User: Which surface of GlnR, a transcriptional regulator from Bacillus cereus, does this minibinder cover?

Target: MKEDRRSAPLFPIGIVMDLTQLSARQIRYYEEHNLVSPTRTKGNRRLFSFNDVDKLLEIKDLLDQGLNMAGIKQVLLMKENQTEAVKVKEETKEISKTELRKILRDELQHTGRFNRTSLRQGDISRFFH

Starting binder: PSRAERFLPRFNHYIRIIFEPIYAFFAEGGITEDDYRFFRRIFRRVYRQARKRYLEIVEEEAQ

Co-folded model of the target and the binder:
């Protein structure tokens, strides 16, 4: 895997707010504490990567579990300091390459393909109903 | 329209924006199994947060 894809600066803050359900103030707070590191454009606007969005989604999950900001920082800091060996234990079951491709394809079809019609025709509506 | 009804079109728009670069990556090839799991995790987390927010809005409007 090339790290460029996951770290590519893609998303302005407004989109990130909608995807994560975090406020701009919360996102700036996490940036100030080095929990996310979005790229700055020439116009001094933040562009977030998939890595940034993934981290912010985890932060939102922890907020929903009742952790305060200090607790969230400690959990994320602890994960950064731990070796891969400790975290790899939770991924004990191997999923075949074919199964993983099928799962992802099904997820993309449910959320719509990159074309102008699929998302509006109800994939997301079925998710909520 | 209600807040709940306005939520879905806005969310569909942002989901399309996040999926466009993923689709481009898959079209380029060289995607590993770890990449599939990484993007799958993001999809599931985004949907979980959106579902939770939608249900909160519905609950608030029912009061």
């Amino acid at each position: 895997m090339k790290e460029d894809r996951r770290s590519a600066p893609l998303f302005p803050i407004g989109i990130v707010m909608d995807l994560t359900q975090l406020s701009a103030r919360q996102i700036r707070y996490y940036e100030e504490h080095n929990l996310v590191s979005p790229t700055r454009t020439k116009g001094n606007r933040r562009l977030f990567s998939f890595n940034d969005v993934d981290k912010l989604l985890e932060i939102k999950d922890l907020l929903d579990q009742g952790l305060n900001m200090a607790g969230i920082k400690q959990v994320l800091l602890m994960k950064e300091n731990q070796t891969e060996a400790v975290k790899v234990k939770e991924e004990t079951k191997e999923i075949s390459k074919t199964e993983l491709r099928k799962i992802l394809r099904d997820e993309l079809q449910h959320t719509g393909r990159f074309n102008r019609t699929s998302l509006r025709q109800g994939d997301i509506s079925r998710f909520f109903h | 329209p209600s807040r709940a009804e306005r939520f879905l079109p806005r969310f569909n728009h942002y989901i399309r924006i996040i999926f466009e670069p993923i689709y481009a990556f898959f079209a380029e090839g060289g995607i590993t199994e770890d990449d599939y799991r990484f993007f799958r995790r993001i999809f599931r987390r985004v949907y979980r947060q959106a579902r939770k927010r939608y249900l909160e809005i519905v609950e608030e409007e029912a009061q």

Reply: Its two helices cover a hydrophobic patch around target Phe11, Leu19, Phe50 and Leu57, bordered by charged side chains. All structures and outcomes here come from a model that predicts complexes and scores their interfaces, with nothing measured experimentally.

User: Trial 1 swaps binder phenylalanine 19 to arginine and tyrosine 23 to arginine. Phe19 rests on target Leu108 and Thr111; Tyr23 has no consistent partner.

Reply: This is a better predicted binder and becomes the running best. Both arginines touch target Leu108, with Arg23 hydrogen-bonding to its backbone and Arg19 to that of target His110. Long side chains with polar tips may suit these accessible backbone groups.

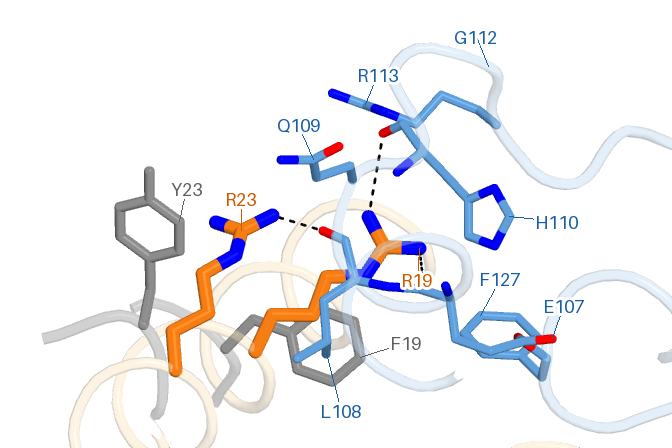
Phenylalanine 19 to arginine and tyrosine 23 to arginine near target Leu108 and His110, with old side chains gray, new ones orange and target residues blue. Each close-up shows one of several predicted models, with close polar atoms joined by dashes; only those that persist from model to model count as bonds in the text.

User: Trial 2 combines phenylalanine 43 to glutamate, arginine 45 to lysine, valine 46 to alanine and tyrosine 47 to leucine. Their respective target partners include Phe127, Asp61, Leu19 and Phe114.

Reply: The set is predicted to weaken binding. Glu43 has no stable contact, Lys45 bridges target Asp54 and Glu58 but loses Asp61, Ala46 only grazes target Leu19 and Leu57, and Leu47 moves to target Phe127 and Phe128. Reduced hydrophobic packing may contribute.

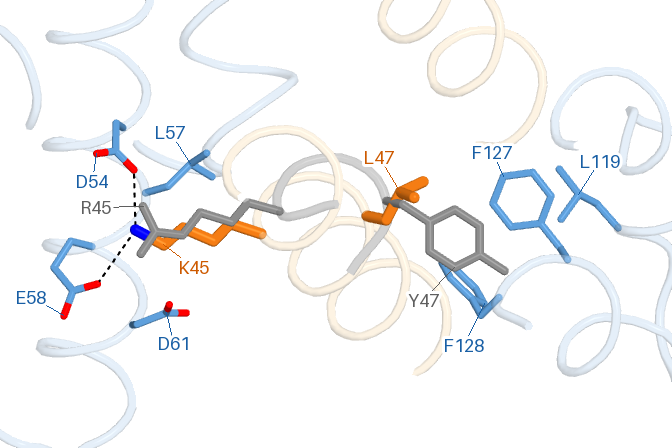
Tyrosine 47 to leucine and arginine 45 to lysine, with target Asp54, Glu58 and Phe127.

User: Trial 3 makes leucine 8 to serine, proline 21 to leucine, arginine 37 to tyrosine and arginine 48 to lysine. In order, the originals touch target Leu119, meet Phe50, brush Lys93 and pair with Asp61.

Reply: It is inferior by the score. Tyr37 finds target Leu100 and Lys48 keeps the salt bridge, but Ser8 disengages and Leu21 loses target Phe50. Those losses may outweigh the gain.

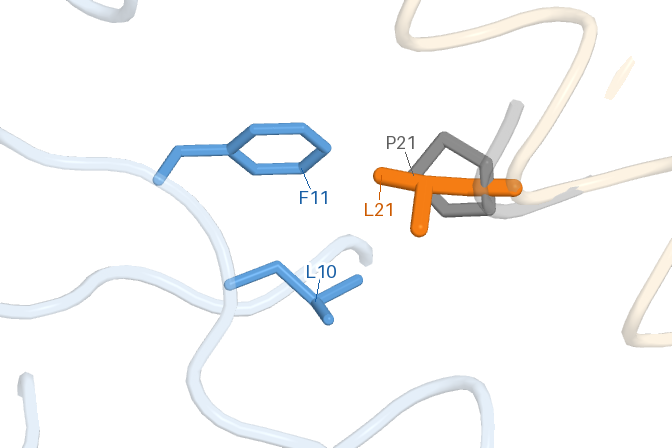
Proline 21 to leucine by target Leu10 and Phe11, with the old binder overlaid on the new pose.

User: What about trial 4, valine 46 to tryptophan and tyrosine 54 to aspartate? Val46 sits against target Leu19 and Leu57, Tyr54 against target Arg116, Leu119 and Arg120.

Reply: That gives a far poorer predicted binder. Trp46 keeps both leucines and adds target Val53, while Asp54 holds nothing consistently. The binder shifts, perhaps because of tryptophan's bulk or the missing tyrosine ring.

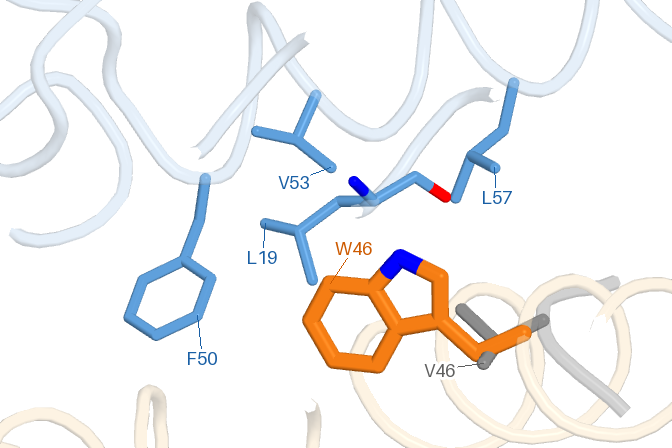
Valine 46 to tryptophan among target Leu19, Val53 and Leu57.

User: Trial 5 pairs isoleucine 18 to valine with phenylalanine 43 to tyrosine. Ile18 touches target Leu19 and Phe50; Phe43 touches target Leu108 and Phe127.

Reply: Predicted binding is about the same, so neither is kept. Val18 loses target Phe50, while Tyr43 hydrogen-bonds to the backbone of target Phe128, possibly compensating.

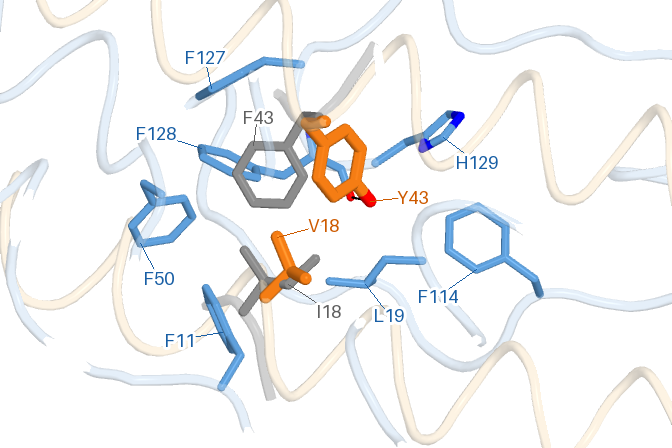
Phenylalanine 43 to tyrosine and isoleucine 18 to valine, with target Leu19, Phe50 and Phe128.

User: Trial 6 tries isoleucine 18 to leucine, on that same patch, and phenylalanine 26 to glutamate, where the ring meets target Leu104.

Reply: The score hardly moves, and the running best stays. Leu18 trades target Phe50 for Phe11, and Glu26 forms a salt bridge with target Arg101. Contacts lost elsewhere may cancel any benefit.

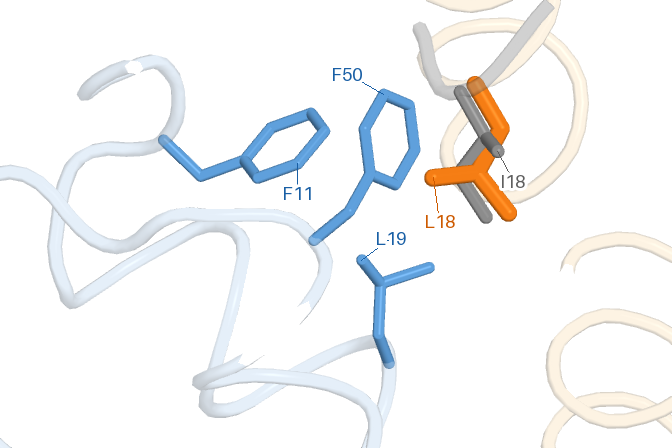
Isoleucine 18 to leucine beside target Phe11, Leu19 and Phe50.

User: Trial 7 brings tyrosine 14 to alanine and lysine 52 to leucine. Tyr14 touches target Ile15 and hydrogen-bonds to Asp18; Lys52 pairs with target Asp64, close to Lys60.

Reply: Superior by the score, this becomes the running best. Ala14 fits against target Ile15, Asp18 and Leu19, while Leu52 just brushes target Asp64. Less crowding at 14 or less charge repulsion at 52 could explain it.

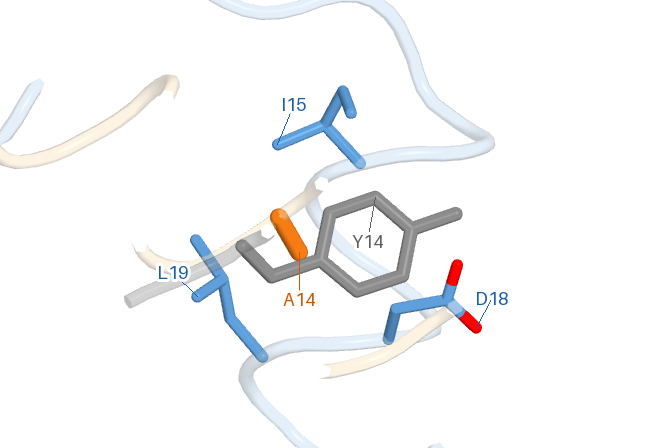
Tyrosine 14 to alanine beside target Ile15, Asp18 and Leu19.

User: Trial 8 has asparagine 12 to aspartate, isoleucine 15 to lysine, arginine 45 to histidine and valine 58 to tyrosine. The first two contact target Phe114, Arg45 bridges target Asp54 and Asp61, and Val58 grazes target Arg120.

Reply: It is a comparable predicted binder and is not retained. Asp12 meets target Phe127, Lys15 makes little contact, His45 hydrogen-bonds to target Asp61, and Tyr58 leans on target Arg120. New packing may offset the lost salt bridges.

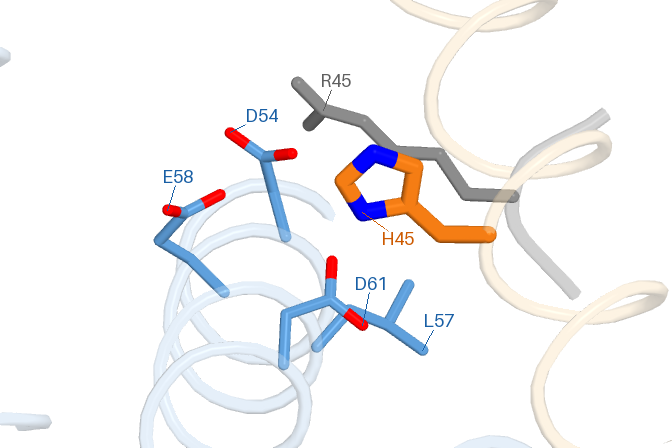
Arginine 45 to histidine near target Asp54, Leu57 and Asp61.

User: Trial 9 joins isoleucine 18 to leucine with tyrosine 36 to arginine. Ile18 now contacts target Phe11, Leu19 and Phe50; Tyr36 contacts target Leu100, Arg101 and Leu104.

Reply: The pair is predicted to weaken binding greatly. Leu18 loses target Phe50, and Arg36 ends up beside the similarly charged target Arg126. Since Leu18 is tolerated in trial 6, Arg36 seems the likelier cause.

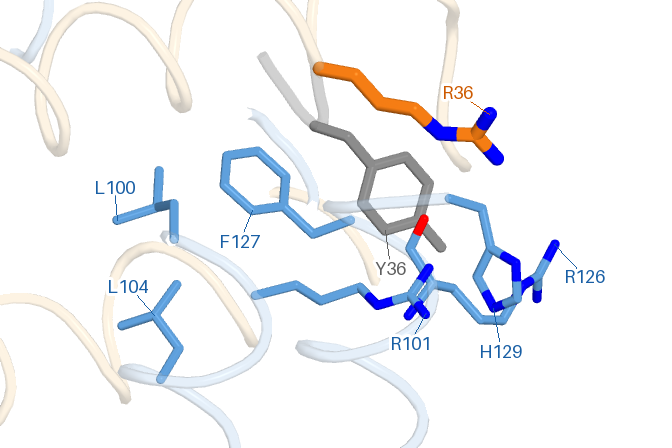
Tyrosine 36 to arginine, with target Leu100, Leu104 and Arg126.

User: Trial 10 swaps glutamate 28 to glutamine and alanine 50 to leucine. Glu28 pairs with target Arg5, and Ala50 skims target Gln21 and Leu119.

Reply: The variant is roughly level by the score, and neither swap stays. Gln28 hydrogen-bonds to target Arg5, which may substitute for the salt bridge. Leu50 remains peripheral.

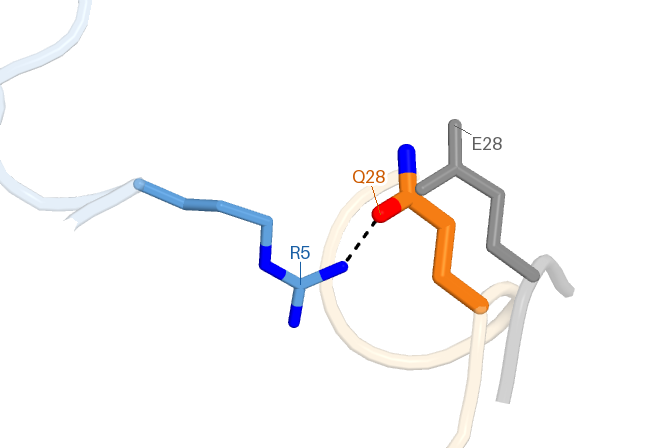
Glutamate 28 to glutamine beside target Arg5.

User: And trial 11, asparagine 12 to lysine with phenylalanine 38 to tyrosine? Asn12 hydrogen-bonds to the backbone of target Phe114; Phe38 lies against target Arg6, Phe50 and Asp54.

Reply: Little change in binding is predicted, so the running best holds. Lys12 touches target Phe114 without that bond, while Tyr38 gains hydrogen bonds to target Asn51 and the Phe50 backbone, plausibly an even trade.

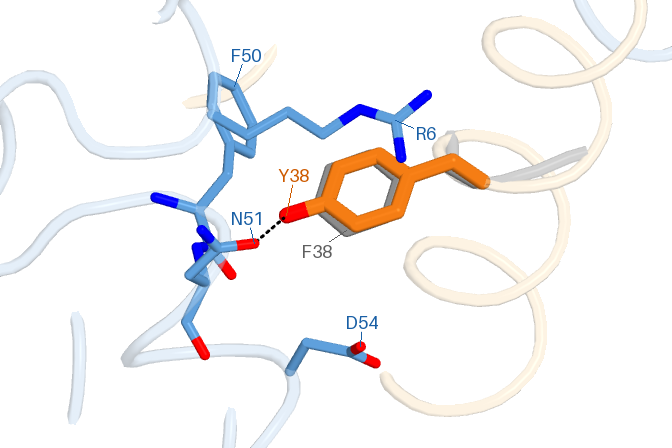
Phenylalanine 38 to tyrosine among target Arg6, Phe50 and Asn51.

User: Trial 12 combines isoleucine 18 to leucine, phenylalanine 38 to arginine, phenylalanine 43 to glutamate and alanine 50 to glycine. Ile18 and Phe38 share target Phe50, Phe43 reaches target Leu104, Leu108 and Phe127, and Ala50 skims target Gln21.

Reply: This is a slightly better predicted binder, and all four carry forward. Leu18 keeps isoleucine's partners, Arg38 lies against target Arg6 despite their like charges, Glu43 meets target Phe128, and Gly50 stays marginal. These contacts don't explain the gain, though the shifted pose brings binder Phe26 onto target Leu100 and Ile103, which may help.

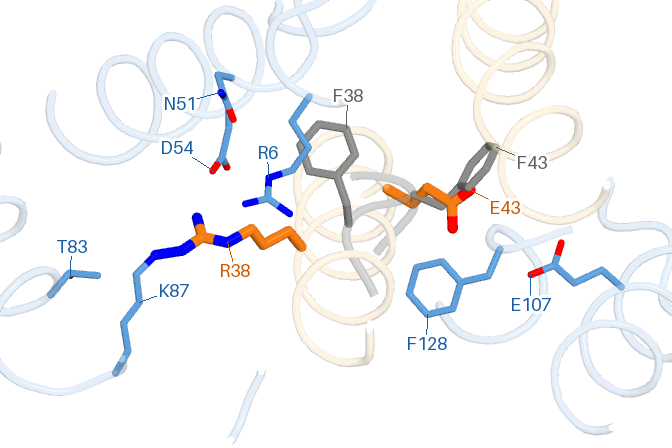
Phenylalanine 38 to arginine and phenylalanine 43 to glutamate, with target Arg6 and Phe128.

User: Trial 13 makes glycine 30 to glutamate and arginine 38 to phenylalanine. Gly30 lightly touches target Arg5, and Arg38 adjoins target Arg6.

Reply: They leave predicted binding essentially unchanged and are dropped. Glu30 bridges to target Arg5 and Phe38 regains target Phe50 and Asp54, but binder Phe26 loses its recent packing, perhaps balancing the gains.

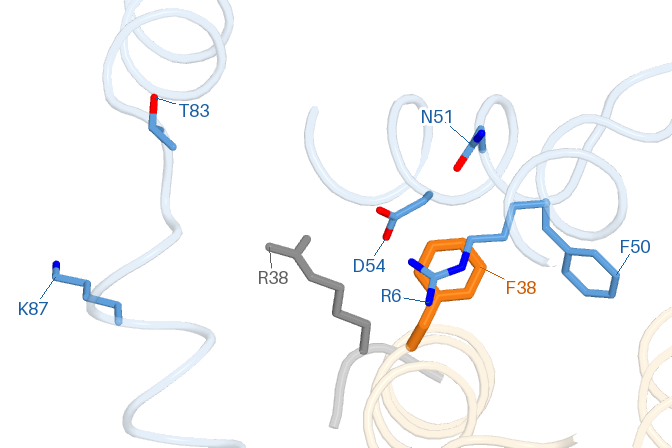
Arginine 38 to phenylalanine near target Arg6, Phe50 and Asp54.

User: Trial 14 has arginine 10 to histidine, isoleucine 31 to valine, valine 46 to glutamate and leucine 55 to tyrosine. On the target, the originals respectively pair with Asp18, touch Arg5, contact Leu19 and Leu57, and graze Leu119.

Reply: By the score it is far inferior. The binder cannot be placed reliably, so its new contacts are unknown. Putting charged Glu46 against two leucines is a plausible cause, though it is not tested alone.

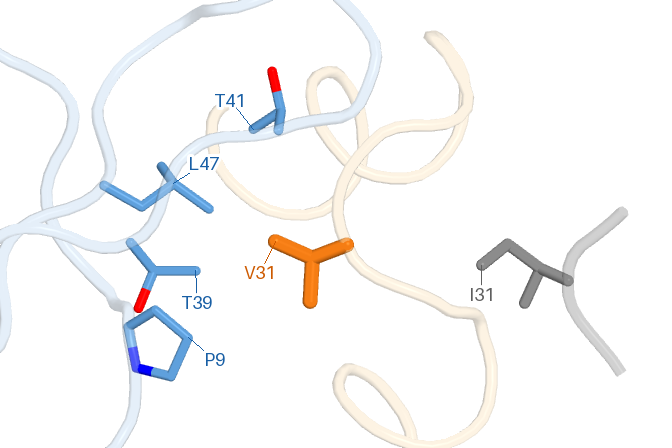
Isoleucine 31 to valine with target Pro9, Thr39, Thr41 and Leu47, the old binder overlaid on the new pose.

User: Trial 15 tries proline 21 to alanine and leucine 55 to glutamate. Pro21 sits on target Leu10, Phe11 and Phe50; Leu55 scarcely reaches target Leu119.

Reply: The result is a similar predicted binder, leaving the running best in place. Ala21 retains target Phe11 and Phe50, suggesting a small side chain suffices. Glu55 has no lasting partner.

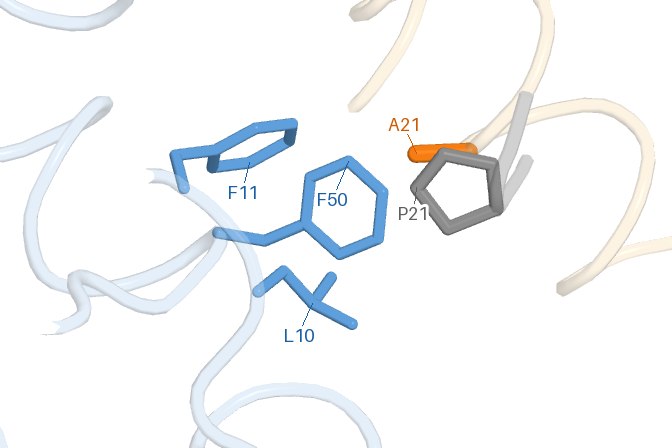
Proline 21 to alanine beside target Leu10, Phe11 and Phe50.

User: Trial 16 swaps alanine 14 to valine, glycine 30 to arginine, threonine 32 to serine and aspartate 34 to tyrosine. In order, these touch target Asp18 and Leu19, brush Arg5, meet Thr92 and pair with Arg6.

Reply: Binding is predicted to weaken sharply, with no trustworthy placement from which to read contacts. Crowding at 14, an altered loop or the lost salt bridge could each contribute.

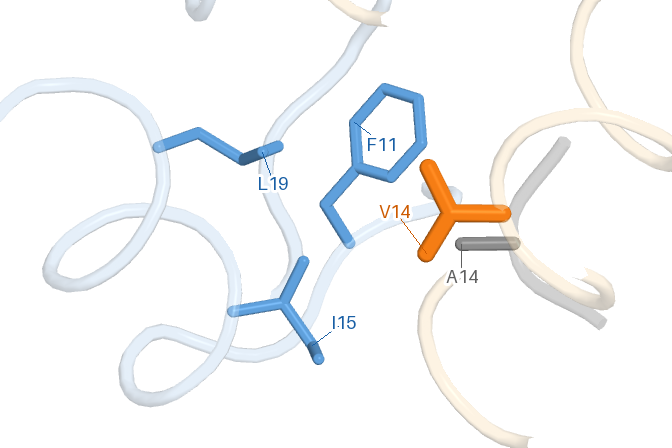
Alanine 14 to valine with target Phe11, Ile15 and Leu19, the old binder overlaid on the new pose.

User: Which design is best overall, and what does this target want?

Reply: The best is the trial 12 design: PSRAERFLPRFNHAIRILREPIRAFFAEGGITEDDYRRFRRIERRVYRQGRLRYLEIVEEEAQ

It carries the swaps from trials 1, 7 and 12 and is a far better predicted binder than the start, with a confidently modelled interface.

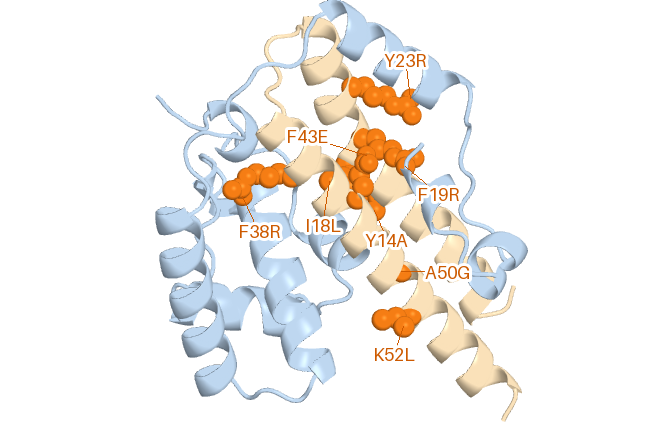
The whole final complex, with the target pale blue, the binder pale orange and side chains that differ from the start as orange spheres.

The predictions favor a hydrophobic center of modestly sized side chains, with binder Ile17, Leu18, Pro21, Ile22, Ile42 and Val46 covering target Phe11, Leu19, Phe50 and Leu57. Around it, binder Glu28, Asp34 and Asp35 face target Arg5 and Arg6, while binder Arg41, Arg45 and Arg48 face target Asp54, Glu58 and Asp61.

They also favor arginines at binder positions 19 and 23, and alanine at 14 together with leucine at 52, while 12, 38 and 50 tolerate variety. They argue against very bulky or charged residues at 46, arginine at 36, and giving up Tyr54 or Asp34. Because every swap comes with others, each of these preferences remains an inference.